# Editing a nanobody against a LUD domain-containing protein

Target, a LUD domain-containing protein: MENLKKVYEKHGFELICIPNKEEALRVAMSFVKPQMRIGFGGSTSVKEIGLYEYVTSRKDITLFNQYESGISMEENVERRRQGLLVDLYICSTNALSKNGELINADGSGNRVAAQMFGPKKVLIIAGKNKLVETIEDGFKRIREVAAPKNLERMNNVAKSMGKVPRYTLETIGQKFSYITGDEVGRTSIILVDEDLGF

Starting nanobody (VHH) binder: QVQLVESGGGLVQAGGSLRLSCTASGYTDGIDVMAWYRQAPGKERELVAAIDTAGLTIYADSVKGRFTISRDNTKNTVSLQMDSLKPEDTAVYYCNALILNLLVNILLEFWGQGTQVTVSS

Modelled complex:
Amino acid sequence: MENLKKVYEKHGFELICIPNKEEALRVAMSFVKPQMRIGFGGSTSVKEIGLYEYVTSRKDITLFNQYESGISMEENVERRRQGLLVDLYICSTNALSKNGELINADGSGNRVAAQMFGPKKVLIIAGKNKLVETIEDGFKRIREVAAPKNLERMNNVAKSMGKVPRYTLETIGQKFSYITGDEVGRTSIILVDEDLGF
Amino acid sequence: QVQLVESGGGLVQAGGSLRLSCTASGYTDGIDVMAWYRQAPGKERELVAAIDTAGLTIYADSVKGRFTISRDNTKNTVSLQMDSLKPEDTAVYYCNALILNLLVNILLEFWGQGTQVTVSS
């Protein structure tokens, strides 16, 4: 993994390779400073390492949490919009290439936008299952793994709210990004040697 | 440059207690997370417990309910109270510090030299 760290560094990304979920949380905690404005992109991986619970338990930060129970659809959208102008944006990625590239698909677009521009710092949590050889393999992973599972998740959310499911495999993710670099210090990636999310 | 110095290791019988201490010196403003790791002979180093500046903690499953991590931010000291010790807790215990360098936004990690804990059966 030392080679992979150097590949990512050439692209301006800090790659932090961690053996398990507990150590991933330990490292992620160091990125959360008092008085920060913090946003989220949807992520099973962020929840699975306990980072969502950690950040929601902090009382010394401003959190734009669109996943909070009981908020209106309008407030949900507004929190996602505010998440583009934060000190720290916490999310995952659909794929990481061995060539130092990030590949993503998004529905509403807030996560791909935040990764590209807006937040002062981006923290990405990813399991080893997100590693791919090439950019093309990254788009293949999105098409064959991430999009089907995200479709199932979103349809179940709609059902739990008493709403008609609205997405198909073709409409669940229509906003794509492929990022091959960033300025040094803006994007840090915690790569966990366990499977996380989808 | 941060230097970490551990103390409090030793030999103890199963069921006993020990308290480890680690003091950070040098660059002491902005240590974000302090932690204890351990490494038993023939095994990989593993996280035991971690604590942030706000006092929020992580524990390995194997030590939950028996070990308590605490931190004194004014003295830059982290402590590990180890109760109900088992022979399986025998290891070299290492102090660890994480600092997000605000000038370059890169994470820095520092390690102590380690202190031996031996739990006799």

The site centred on the target helix running from E22 to F31, flanked by K33, Y54 and R58. Target R26 met the binder's framework, CDR2 and CDR3. Numbering is sequential along each chain, with no antibody scheme applied.

All structures and binding outcomes here were computed, and none was measured. Each trial edited the best design so far, called the incumbent, and was compared with it.

## 1. L56V and E109D

Binder L56 in CDR2 lay against target Y54 and R58, while binder E109 in CDR3 formed a salt bridge with target R26. Predicted affinity improved, and both edits were kept. V56 still touched target Y54, binder A54 picked up target R58, and D109 preserved the salt bridge. Shorter side chains may have allowed a closer fit.

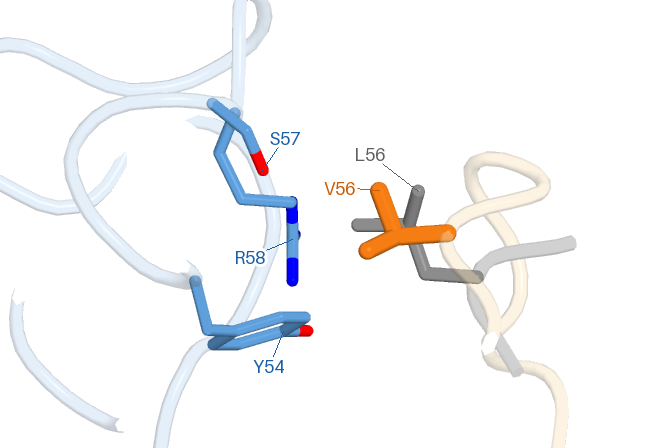
L56V near target Y54, S57 and R58, with the old side chain gray, the new one orange and target residues blue. In every panel, a dashed line is a polar contact in that particular model; only those that persist from model to model count as bonds in the text.

## 2. L98Y and L102Y

In CDR3, binder L98 rested on target R26, V27 and S30, and binder L102 on target F31, K33 and K121. The likely result was a large loss in predicted affinity, so the incumbent stayed. The variant could not be placed reliably. One or both aromatic rings may have been too bulky.

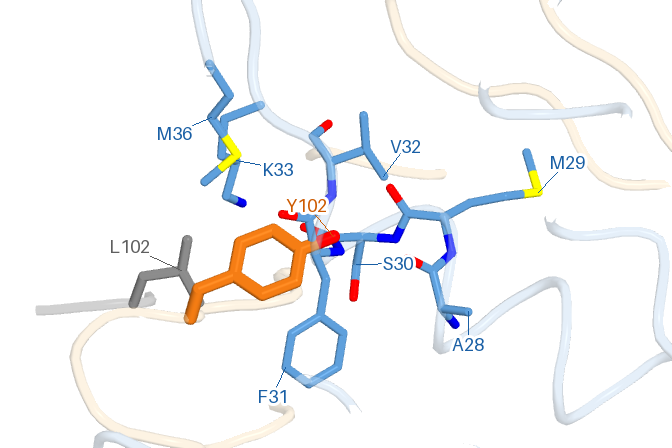
L102Y overlaid on the incumbent's pose, near target F31, K33 and M36.

## 3. A54V and V104I

Binder A54 in CDR2 touched target R58, whereas binder V104 in CDR3 had no consistent partner. Computed against the incumbent, the outcome was positive for binding, and both edits carried forward. V54 stayed on target R58, and I104 remained unengaged. Valine may have covered more of the arginine's aliphatic stem, although no new contact explained the gain.

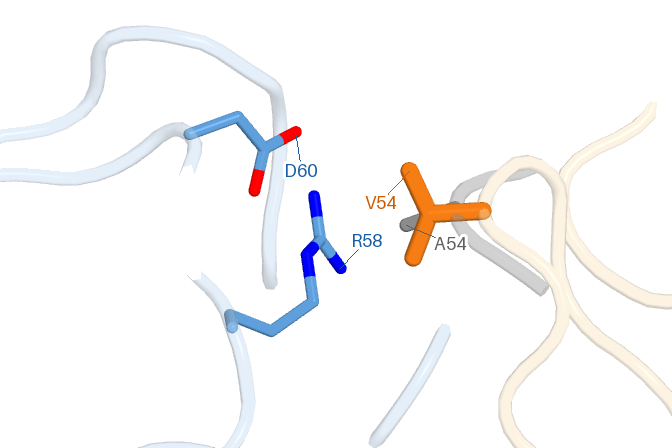
A54V beside target R58 and D60.

## 4. D52T and D109Q

Binder D52 in CDR2 touched target M29, hydrogen-bonded to target Y54 and paired with target R58. Binder D109 paired with target R26. Predicted affinity declined sharply, and the edits were dropped. No dependable pose emerged, plausibly because neutral side chains could not replace the two salt bridges.

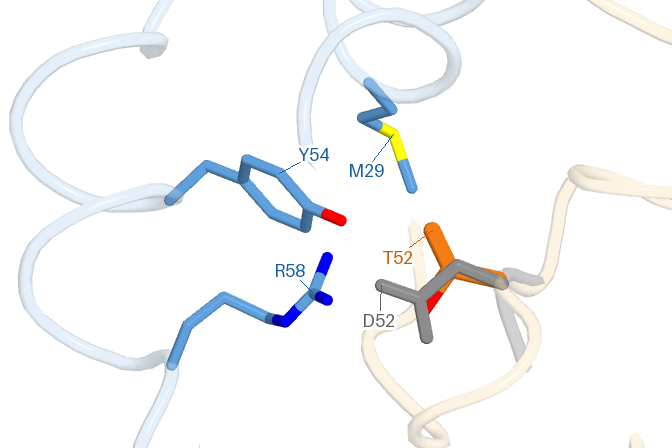
D52T overlaid on the incumbent's pose, near target M29, Y54 and R58.

## 5. T57A, I58R and I106R

Binder I58 in CDR2 lay on target L25, R26 and M29. Binder T57 and I106 made no persistent contact. The prediction pointed to a gain in affinity, and this variant became the incumbent. Binder R58 lay along target L25 and Y54, hydrogen-bonding to target S57 and the E53 backbone. A57 and R106 stayed unengaged. Arginine's combination of a nonpolar stem and polar tip was the likeliest, though unisolated, explanation.

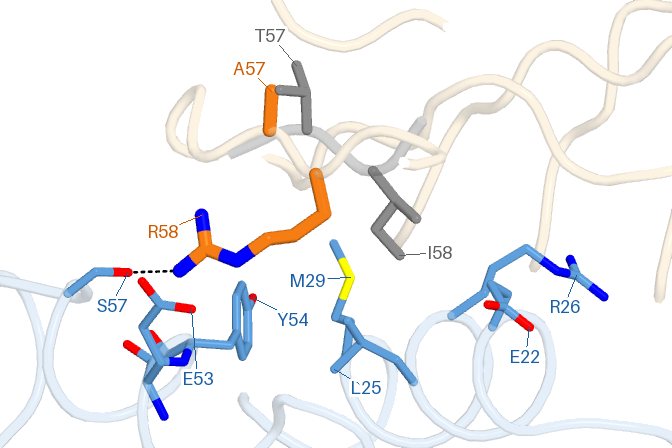
I58R and T57A near target L25, M29, E53, Y54 and S57.

## 6. D32P, V56I and L102P

Binder D32 in CDR1 touched target S30 and formed a salt bridge with target K33. Binder V56 by now contacted target Y54 and R58, and binder L102 contacted target K33 and K121. The computed outcome was strongly negative for binding, leaving the incumbent in place. I56 added target S57, but P32 lost the salt bridge and P102 disengaged. The prolines may also have distorted their loops.

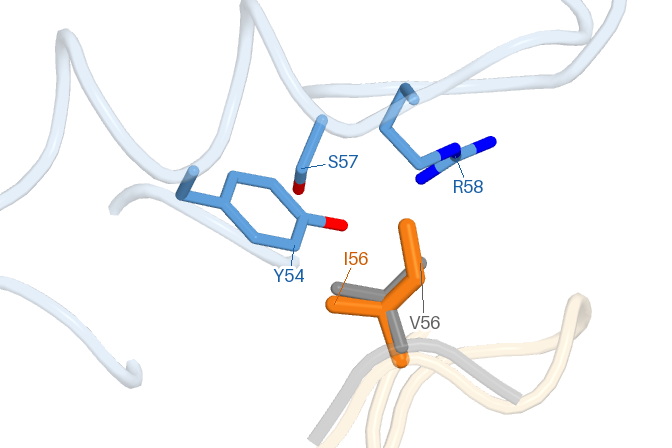
V56I beside target Y54, S57 and R58.

## 7. L98D and L102F

Binder L98 covered target R26, V27 and S30, while binder L102 leaned on target K33 and K121. Modelled affinity fell steeply, and neither edit was kept. The binding pose was uncertain. Despite the nearby arginine, aspartate probably suited the partly nonpolar patch poorly, though phenylalanine could also have been responsible.

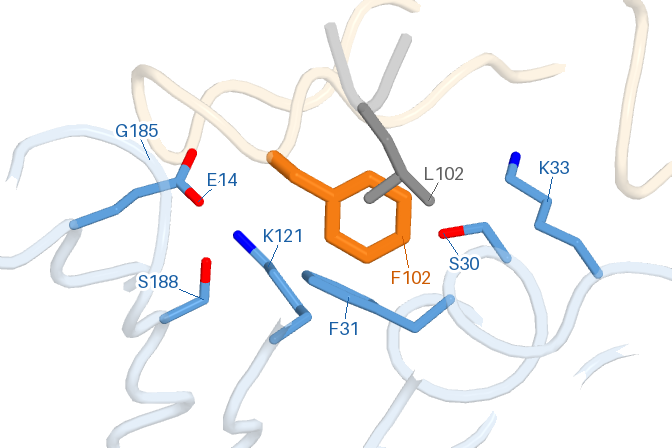
L102F overlaid on the incumbent's pose, near target F31, K33 and K121.

## 8. D32H and L100D

Binder D32 paired with target K33. Binder L100 in CDR3 rested on target S30 and F31, with a backbone hydrogen bond to target K33. A large loss in affinity was predicted, and the variant was discarded. It had no well-defined pose. Removing a salt bridge and putting charge beside an aromatic ring were both plausible causes.

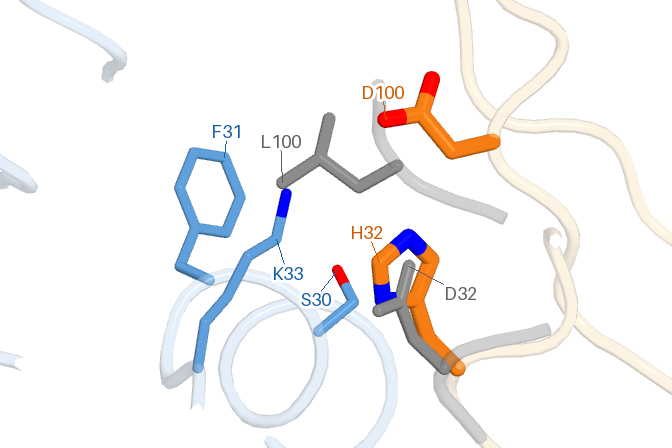
D32H and L100D near target S30, F31 and K33.

## 9. R58H and L102G

Binder R58 contacted target L25, E53, Y54 and S57, and binder L102 contacted target K33 and K121. Computed binding was far weaker than the incumbent's, so the edits were rejected. H58 retained only target L25, G102 lost its partners, and binder L100 lost its backbone hydrogen bond. Histidine seemed too short for the polar contacts, and glycine may have loosened CDR3.

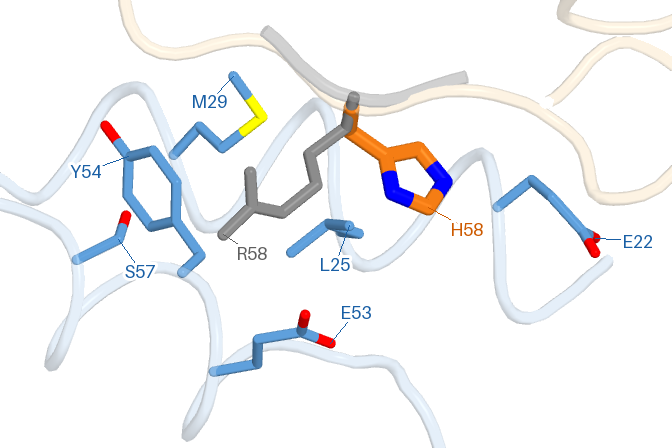
R58H near target L25, E53, Y54 and S57.

## 10. R58L and L98Q

Binder R58 hydrogen-bonded to target E53 and S57, while binder L98 sat on target R26, V27 and S30. Predicted affinity declined markedly, and the incumbent stood. L58 touched target L25 and M29 but made no hydrogen bonds. Q98 hydrogen-bonded to target S30 but left R26 and V27. Each exchange apparently gave up useful chemistry, polar at 58 and nonpolar at 98.

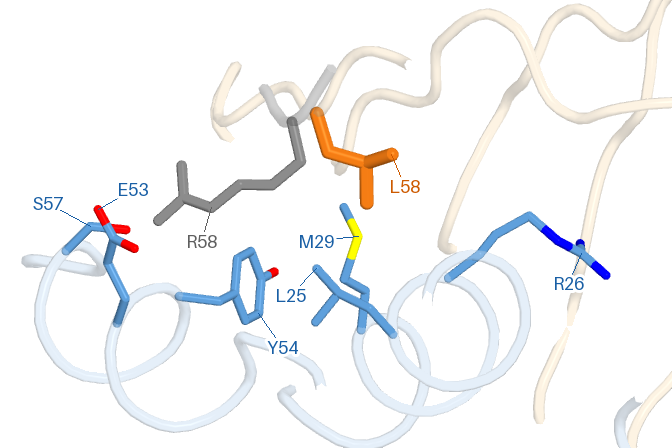
R58L near target L25, M29, E53, Y54 and S57.

## 11. A35W and A50F

Binder A35 in CDR1 only grazed target R26, and binder A50 in CDR2 grazed target R26 and M29. The expected effect was a large loss in affinity, and both edits were set aside. No reliable placement was found. The alanines probably left room for the target helix that the rings took away.

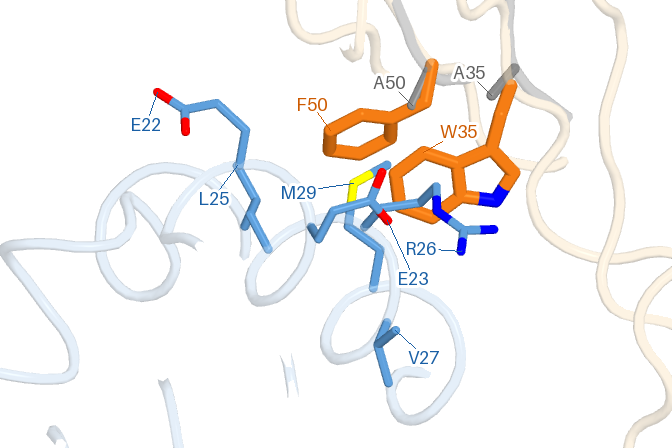
A50F and A35W overlaid on the incumbent's pose, near target E23, R26 and M29.

## 12. A50L and V54W

Binder A50 lightly touched target R26 and M29, while binder V54 contacted target R58 and D60. The computed outcome was again strongly negative for binding, and the incumbent remained. L50 pressed on target R26 and M29, and W54 added a hydrogen bond to target D60. However, binder V33 lost target M29 and S30, and binder L47 lost target R26, suggesting that added bulk displaced neighbouring contacts.

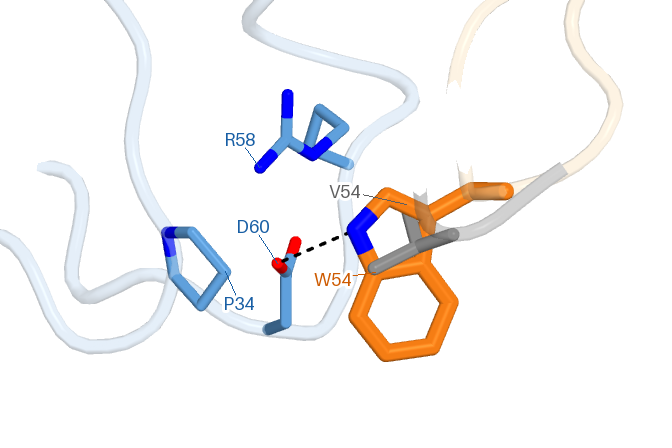
V54W near target P34, R58 and D60.

## 13. T53V and L100V

Binder T53 in CDR2 brushed target P34, and binder L100 contacted target S30, F31 and K33. Predicted affinity dropped substantially, so neither edit advanced. V53 settled against target P34, and V100 kept leucine's partners. Elsewhere, binder R106 gained a salt bridge with target E9, while hydrogen bonds to target S57 and K121 disappeared. These mixed changes did not clearly explain so large a loss.

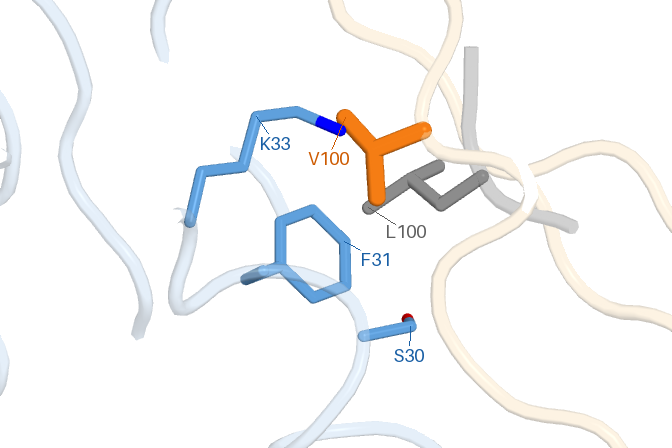
L100V beside target S30, F31 and K33.

## 14. T53S and L108S

Binder T53 sat at the edge of target P34, and binder L108 in CDR3 had no regular partner. The prediction indicated a gain in affinity, and both edits were adopted. S53 still only skimmed target P34, and S108 stayed unengaged. The contacts did not explain the gain, although serine may have suited a solvent-facing position better than leucine.

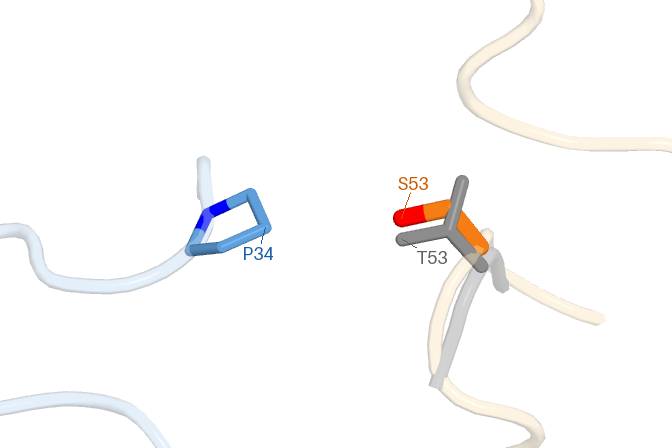
T53S beside target P34.

## 15. D52A and L102F

Binder D52 hydrogen-bonded to target Y54 and paired with target R58, while binder L102 touched target K33 and K121. Computed binding was far poorer, and the incumbent was retained. The pose was unresolved. Alanine could make neither polar interaction, but phenylalanine, also present in trial 7, may have contributed.

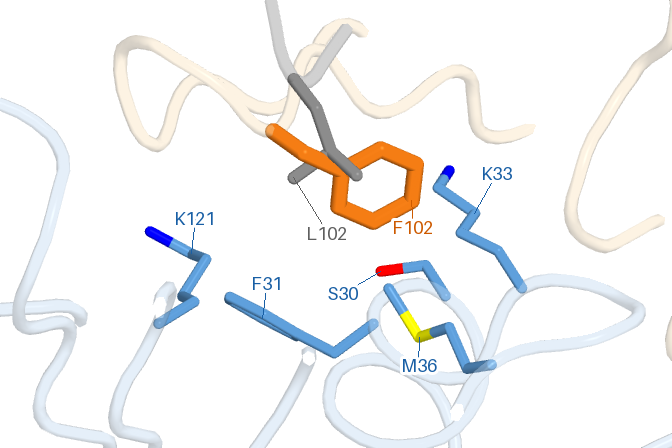
L102F overlaid on the incumbent's pose, near target F31, K33 and K121.

## The best design and what the target favored

The best design came from trial 14: QVQLVESGGGLVQAGGSLRLSCTASGYTDGIDVMAWYRQAPGKERELVAAIDSVGVARYADSVKGRFTISRDNTKNTVSLQMDSLKPEDTAVYYCNALILNLLINRLSDFWGQGTQVTVSS

It carried T53S, A54V, L56V, T57A, I58R, V104I, I106R, L108S and E109D. Its predicted binding was far better than the start's, and its interface was modelled with confidence.

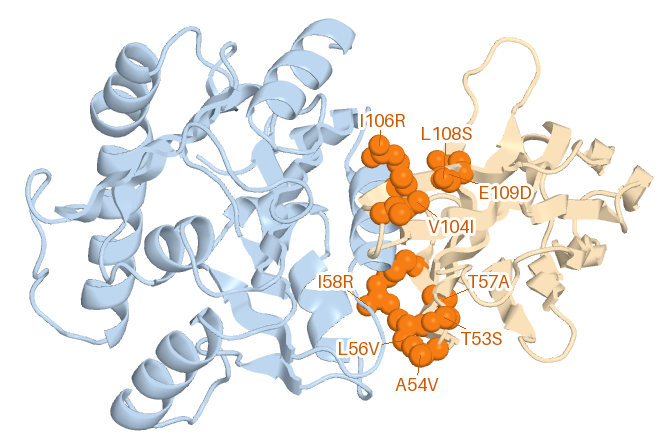
The final complex, with the target pale blue, the binder pale orange and side chains that differ from the start as orange spheres.

Because edits came in groups, preferences at single positions remained inferences. The predictions favored acids at binder 32, 52 and 109, facing target K33, R58 and R26 respectively. Binder Y37 and N96, never edited, also hydrogen-bonded to target R26. At binder 58 they favored arginine, which ended up lying on target L25 and Y54, hydrogen-bonding to target S57 and forming a salt bridge with target E53.

The favored nonpolar contacts were moderate in size: binder leucines at 98, 100 and 102 along target R26, V27, S30, F31, K33 and K121, and binder valines at 54 and 56 around target Y54, R58 and D60. Small residues suited binder 35, 50 and 53. The predictions argued against removing the acids, replacing those three leucines, or adding bulk against the central helix, even where a substitution created a new contact.